Target, a J domain-containing protein from the Bacteroidota/Chlorobiota group: MKDYYKILGVKRTATQEEIKKAFYQLAKIYHPDASQGNPRSKEIFYEINEAYQVLGKLETRLKYSIEYQKYLLQNQAGKLNGVSRGGRT

Starting binder: SSELERRIEELIRELEKLGYNVKPRLEAEPEGDKSVYRYSIHLRSKSGGMDLKNQRAYLSKSEEEAKRALYSEGVEDLELMVKMIKEEMAQ

Co-folded model of the target and the binder:
Amino acid sequence: MKDYYKILGVKRTATQEEIKKAFYQLAKIYHPDASQGNPRSKEIFYEINEAYQVLGKLETRLKYSIEYQKYLLQNQAGKLNGVSRGGRT
Amino acid sequence: SSELERRIEELIRELEKLGYNVKPRLEAEPEGDKSVYRYSIHLRSKSGGMDLKNQRAYLSKSEEEAKRALYSEGVEDLELMVKMIKEEMAQ
Repeated sequence: MKDYYKILGVKRTATQEEIKKAFYQLAKIYHPDASQGNPRSKEIFYEINEAYQVLGKLETRLKYSIEYQKYLLQNQAGKLNGVSRGGRT
Repeated sequence: SSELERRIEELIRELEKLGYNVKPRLEAEPEGDKSVYRYSIHLRSKSGGMDLKNQRAYLSKSEEEAKRALYSEGVEDLELMVKMIKEEMAQ
């Protein structure tokens, strides 16, 4: 599963403002007009756009984070001891 | 306002029942003759798979105006969190 935070070079606790800033900084560098059609820049530009489509809005970011959480838990399957529904503070 | 604060507390308790720790935080920084108010909601799953911070900012001379705007947005953000988490748990 892709790590969109690493693609944009931001922390998982990055704010929406920080995510937007990181995207625009990278997009300015790797935009096809600025990169003269460099194939590596084109691939990077597609990746940062994909990352921003997911992380740039709270709703899509939440969906991604919930899916990522499930992905991580599935890869750790059966390691949780005594699953408790009553666990609070 | 206290009504928005009560609603925020209700939503946080609901998220806690769903297995999430939620920490809201309001900060202010001077910017010229105004302040930038930043309201963050730090959502973490107790299972350890999620760690997400959503933050909104509001530039104003008035703390009361900023709180009203930011807490209103915070309610919307928390309601979305509750909705999406419940929908995911139902599947």

The site is mostly helical. Target residues L58, L62 and I66 form a nonpolar patch bordered by E59, R61, K63, Q69 and K70, with loop residues T13 and T15 nearby. The binder meets it mainly with its third strand and second helix. All structures and outcomes here come from computation, not from experiment.

## Positions 49 and 55

Q: What does G49E/Q55A do?

A: Predicted affinity decreases. In a binder loop, E49 rests against target L72, which glycine only grazed, while A55 keeps the strand's contact with target T15. Target Q69 gains a backbone hydrogen bond from binder M50 but loses its bond to binder Y20. A charge beside leucine may be unfavorable, though either substitution could be responsible.

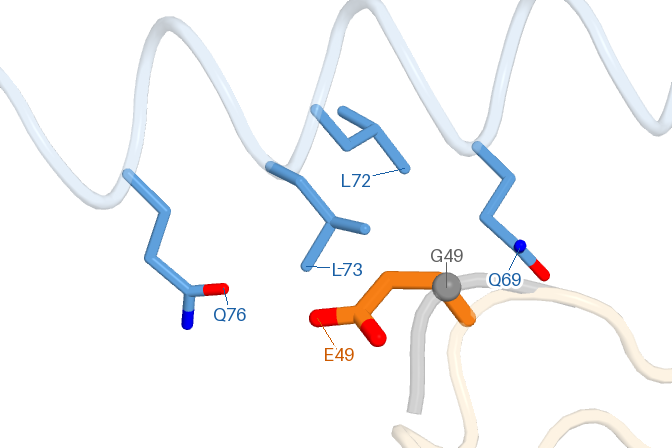
G49E near target Q69, L72, L73 and Q76, with the old side chain gray, the new one orange and target residues blue. In every panel, a dashed line is a polar contact in that particular model; the discussion ignores those that don't recur across predictions.

## Position 57

Q: How does A57S fare?

A: Predicted affinity is essentially unchanged, and the starting design stays. Neither side chain at this strand position makes lasting contact with the target. Binder R38 loses its salt bridge to target E17, suggesting that this pairing matters little.

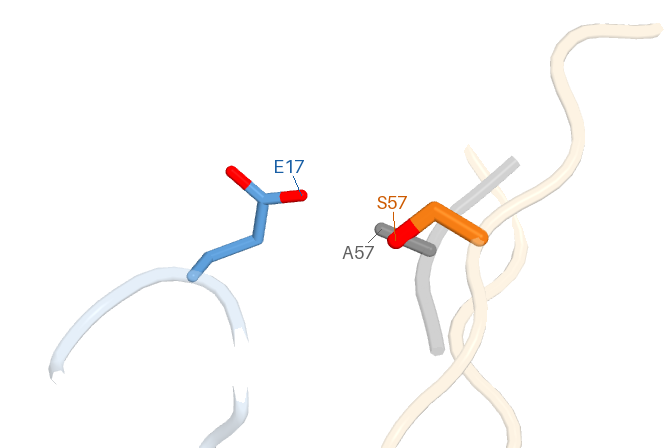
A57S, shown with target E17.

## Positions 43 and 88

Q: What follows from L43F/E88F?

A: The mutant is predicted to bind much worse. Binder L43, on the second strand, only brushed target L62, but helix residue E88 lay against target I66 and formed a salt bridge with K70. Phenylalanine cannot pair with that charge. The mutant has no reliable placement, so the cause is uncertain.

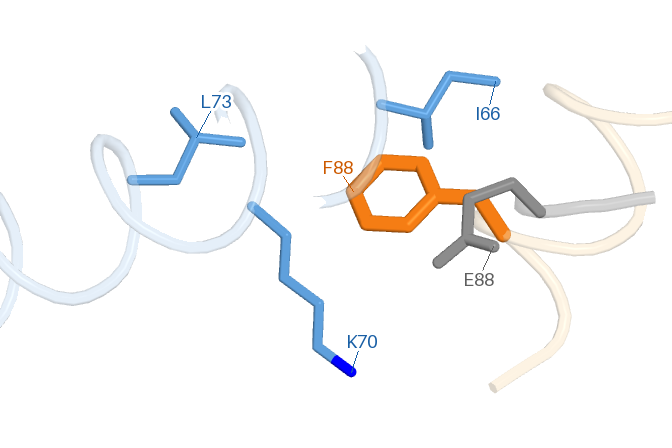
E88F beside target I66, K70 and L73.

## Positions 38 and 52

Q: What about R38D/L52F?

A: The modelled interaction gets much weaker. Binder D38 gives up arginine's salt bridge to target E17. On the third strand, F52 touches target L58 and R61, where leucine touched R61 and L62, and binder E88 ends up near the like-charged target E67. The ring may shift the fit, but its effect is not isolated.

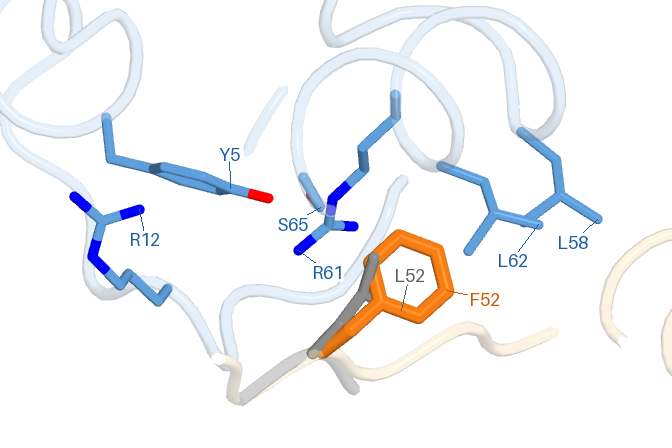
L52F among target Y5, R12, L58, R61, L62 and S65.

## Positions 80 and 81

Q: How does L80Y/M81A compare?

A: Predicted affinity falls sharply. On the binder's second helix, L80 covered target L58, E59 and L62, and M81 also met L62. Enlarging one while trimming the other may spoil this packing, though the modelled complex is too uncertain to show it.

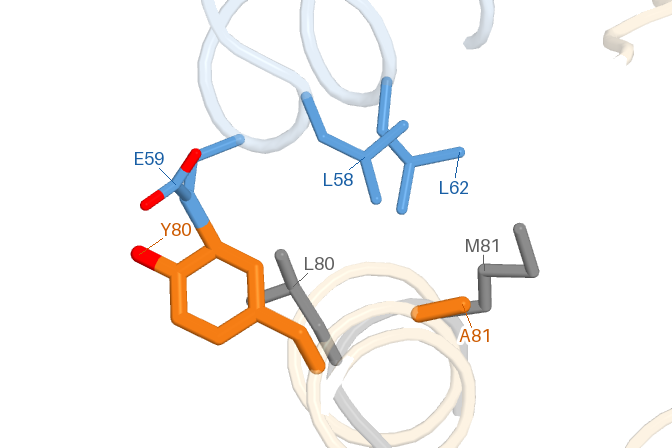
L80Y/M81A facing target L58, E59 and L62.

## Positions 80 and 88

Q: What happens with L80F/E88K?

A: Predicted affinity is far lower. A ring replaces the binder leucine on the nonpolar patch, and a positive charge replaces the partner of target K70. Crowding and repulsion are both plausible, but no dependable arrangement emerges to distinguish them.

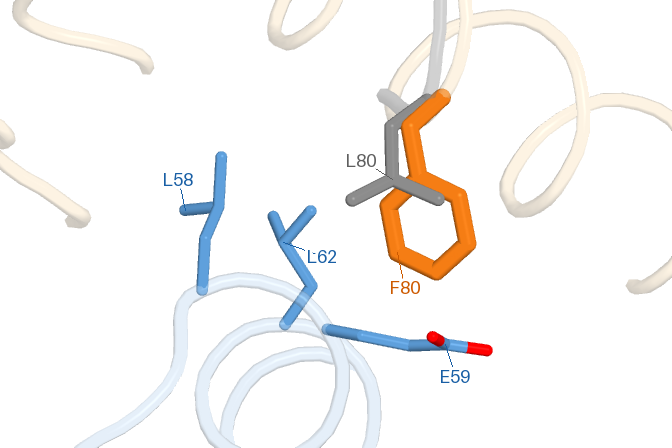
L80F near target L58, E59 and L62, with the mutant laid onto the earlier design's pose.

## Valine at 80

Q: What does L80V do alone?

A: It is predicted to weaken binding. The shorter valine still touches target E59 but no longer reaches L58 or L62. Binder Y20 and S45 lose their hydrogen bonds to target Q69, and binder R38 loses its salt bridge. Leucine's reach appears to help seat the whole interface.

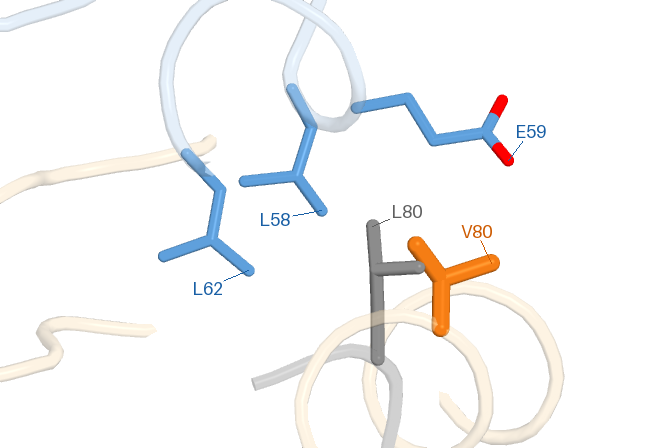
L80V beside target L58, E59 and L62.

## Glutamine at 80

Q: And L80Q?

A: Predicted affinity decreases steeply, and the binder finds no convincing position. Glutamine is close to leucine in size, but its polar amide probably suits target L58 and L62 poorly.

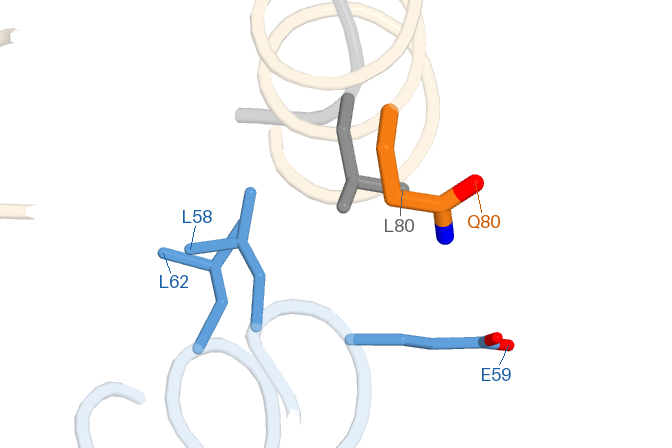
L80Q beside target L58, E59 and L62.

## Positions 77 and 80

Q: What comes of D77Y/L80F?

A: This mutant is predicted to bind far worse. Binder D77 and L80, a helical turn apart, both rested on target L58. Rings may be too bulky here, although the new contacts cannot be trusted and neither substitution is tested alone.

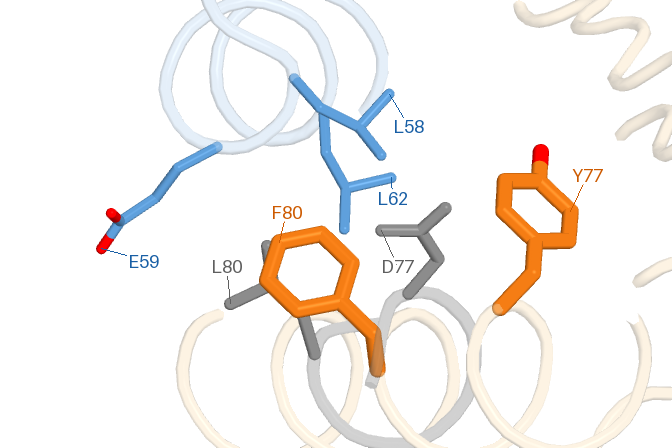
D77Y/L80F near target L58, E59 and L62.

## Positions 43 and 88 again

Q: What is the effect of L43N/E88M?

A: The modelled interaction weakens greatly. Binder position 43, at the fringe of target L62, turns polar, and position 88 loses the charge that paired with target K70. With no credible model of the complex, either could be the cause.

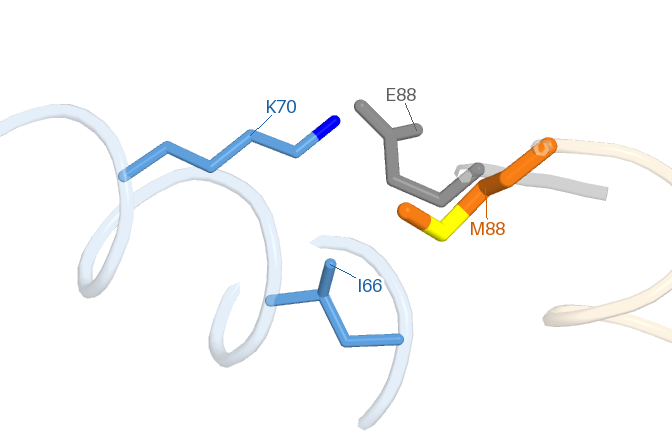
E88M beside target I66 and K70.

## Positions 49 and 84

Q: How does G49Y/M84L fare?

A: Predicted affinity increases, making this the best design so far. Where glycine offered almost nothing, Y49 lies across target Q69, L72 and L73 and hydrogen-bonds to Q76. Binder S47 gains a bond to target Q69. On the helix, L84 keeps target L62 and K63 but leaves E59. Tyrosine's ring and hydroxyl seem suited to this mixed surface, though the gain belongs to the pair.

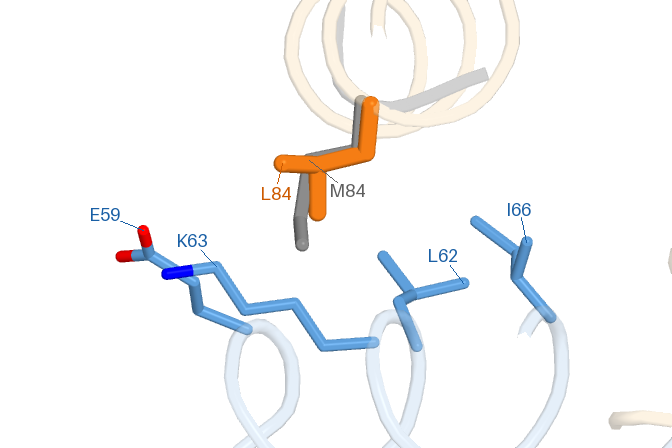
M84L among target E59, L62, K63 and I66.

## Positions 54 and 85

Q: What does N54K/I85Y do?

A: Predicted affinity is much lower than for the best design so far. Binder strand residue N54 sat against target L58, and helix residue I85 against target I66. A new charge or hydroxyl may suit these nonpolar partners badly, but the placement is too doubtful to tell.

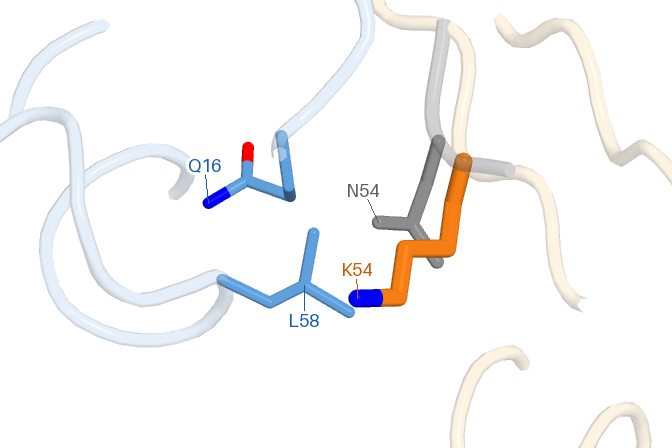
N54K near target Q16 and L58.

## Positions 51 and 85

Q: What about D51R/I85F?

A: It is predicted to strengthen binding, and both substitutions are kept. Binder F85 meets target I66 as isoleucine did, perhaps covering it more fully. Strand residue R51 only skims target R12, where aspartate skimmed R12 and T13. Binder Y49, M50 and K53 add packing against target Q76, Q69 and T15, respectively. Which substitution helps is unresolved.

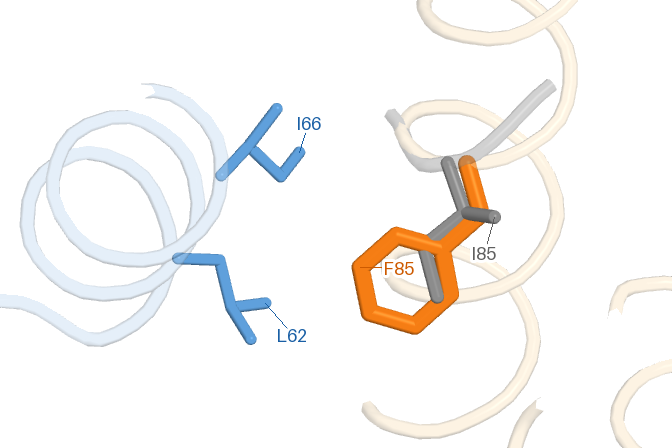
I85F beside target L62 and I66.

## Aspartate at 88

Q: What happens with E88D?

A: Predicted affinity is higher, and D88 is carried forward. In the preceding best design, binder E88 touched target I66 but no longer bridged to K70. Aspartate keeps the packing and restores the salt bridge, probably because its shorter side chain positions the charge better.

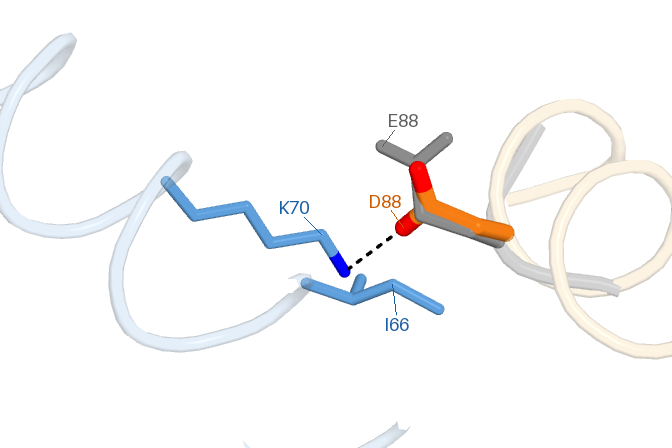
E88D beside target I66 and K70.

## Positions 45 and 49

Q: How does S45T/Y49N compare?

A: The modelled interaction gets far weaker. Binder N49 retains none of tyrosine's contacts with target Q69, L72, L73 and Q76. Strand residue T45 drops serine's hydrogen bond to target Q69, and binder Y20 and S47 lose theirs too. This end of the interface seems to come loose, through either substitution or both.

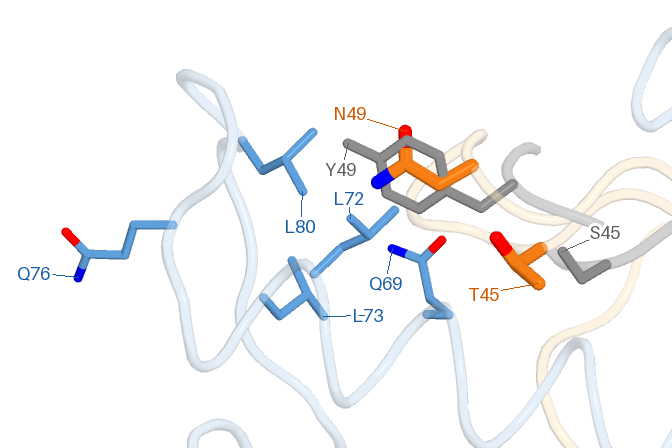
S45T/Y49N near target Q69, L72, L73, Q76 and L80.

## Positions 45 and 56

Q: What follows from S45Q/R56Y?

A: Predicted affinity drops greatly. Binder Q45 still hydrogen-bonds to target Q69, but Y20 and S47 no longer do, so the longer side chain may displace its neighbors. Strand position 56 has no stable target contact before or after. At target L58, binder L52 gains contact while N54 loses it. Neither substitution can be singled out.

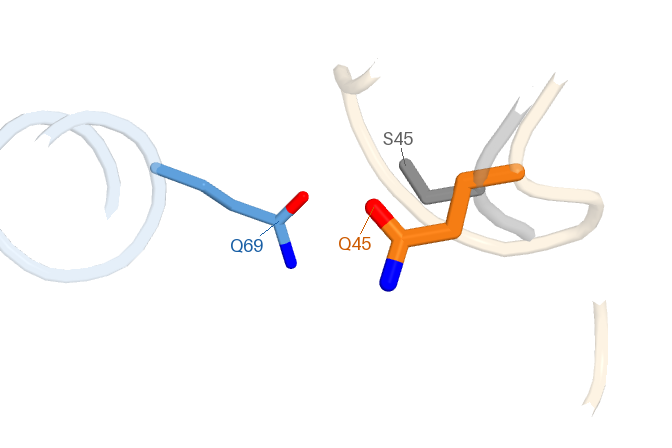
S45Q beside target Q69.

## Positions 50 and 83

Q: What does M50L/K83R do?

A: It is predicted to bind worse. Strand residue L50 keeps methionine's contacts with target S65 and I66 and also touches Q69, while helix residue R83 gains a salt bridge to target E59. Binder Y20 loses its bond to target Q69, but the contacts do not clearly explain the decline.

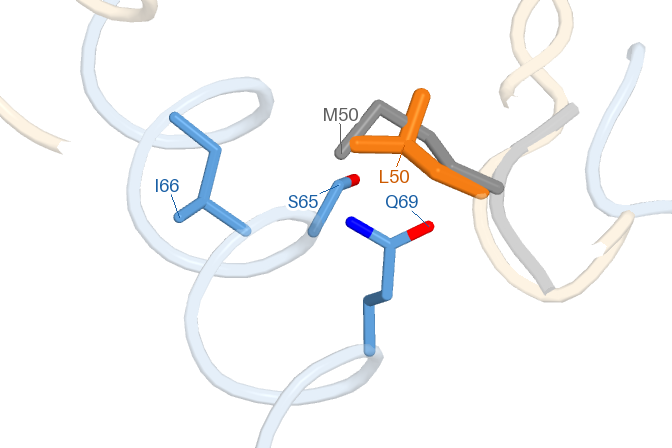
M50L beside target S65, I66 and Q69.

## What this target wants

The best design overall carries G49Y/D51R/M84L/I85F/E88D and is predicted to bind far better than the start, with a confidently modelled interface.

Final binder: SSELERRIEELIRELEKLGYNVKPRLEAEPEGDKSVYRYSIHLRSKSGYMRLKNQRAYLSKSEEEAKRALYSEGVEDLELMVKLFKEDMAQ

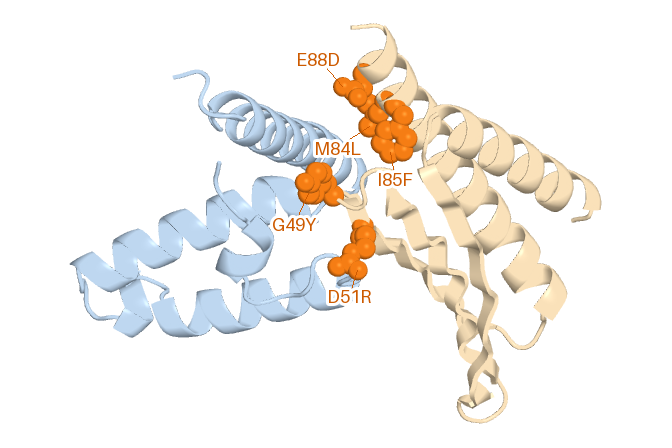
The final complex, with the target pale blue, the binder pale orange and side chains that differ from the start as orange spheres.

The predictions favor nonpolar binder side chains over target L58, L62 and I66. The clearest case is leucine at 80, where valine and glutamine each lower predicted affinity. M50, M81, L84 and F85 complete this cover, while binder residues 52 to 55 lie along target R61, L58, T13 and T15.

At the edge, the predictions favor a short acidic side chain at binder 88, facing target K70. The best design also has tyrosine at 49 against target L72, L73 and Q76, and Y20, S45 and S47 hydrogen-bonding to target Q69. Support for Y49, R51, L84 and F85 comes only from paired substitutions.

The predictions argue against shortening position 80 or making it polar. More tentatively, since these changes came in pairs, they disfavor rings at 52 or 80, loss of the negative charge at 88, lysine at 54, and larger side chains at 45. An added salt bridge does not by itself guarantee higher predicted affinity.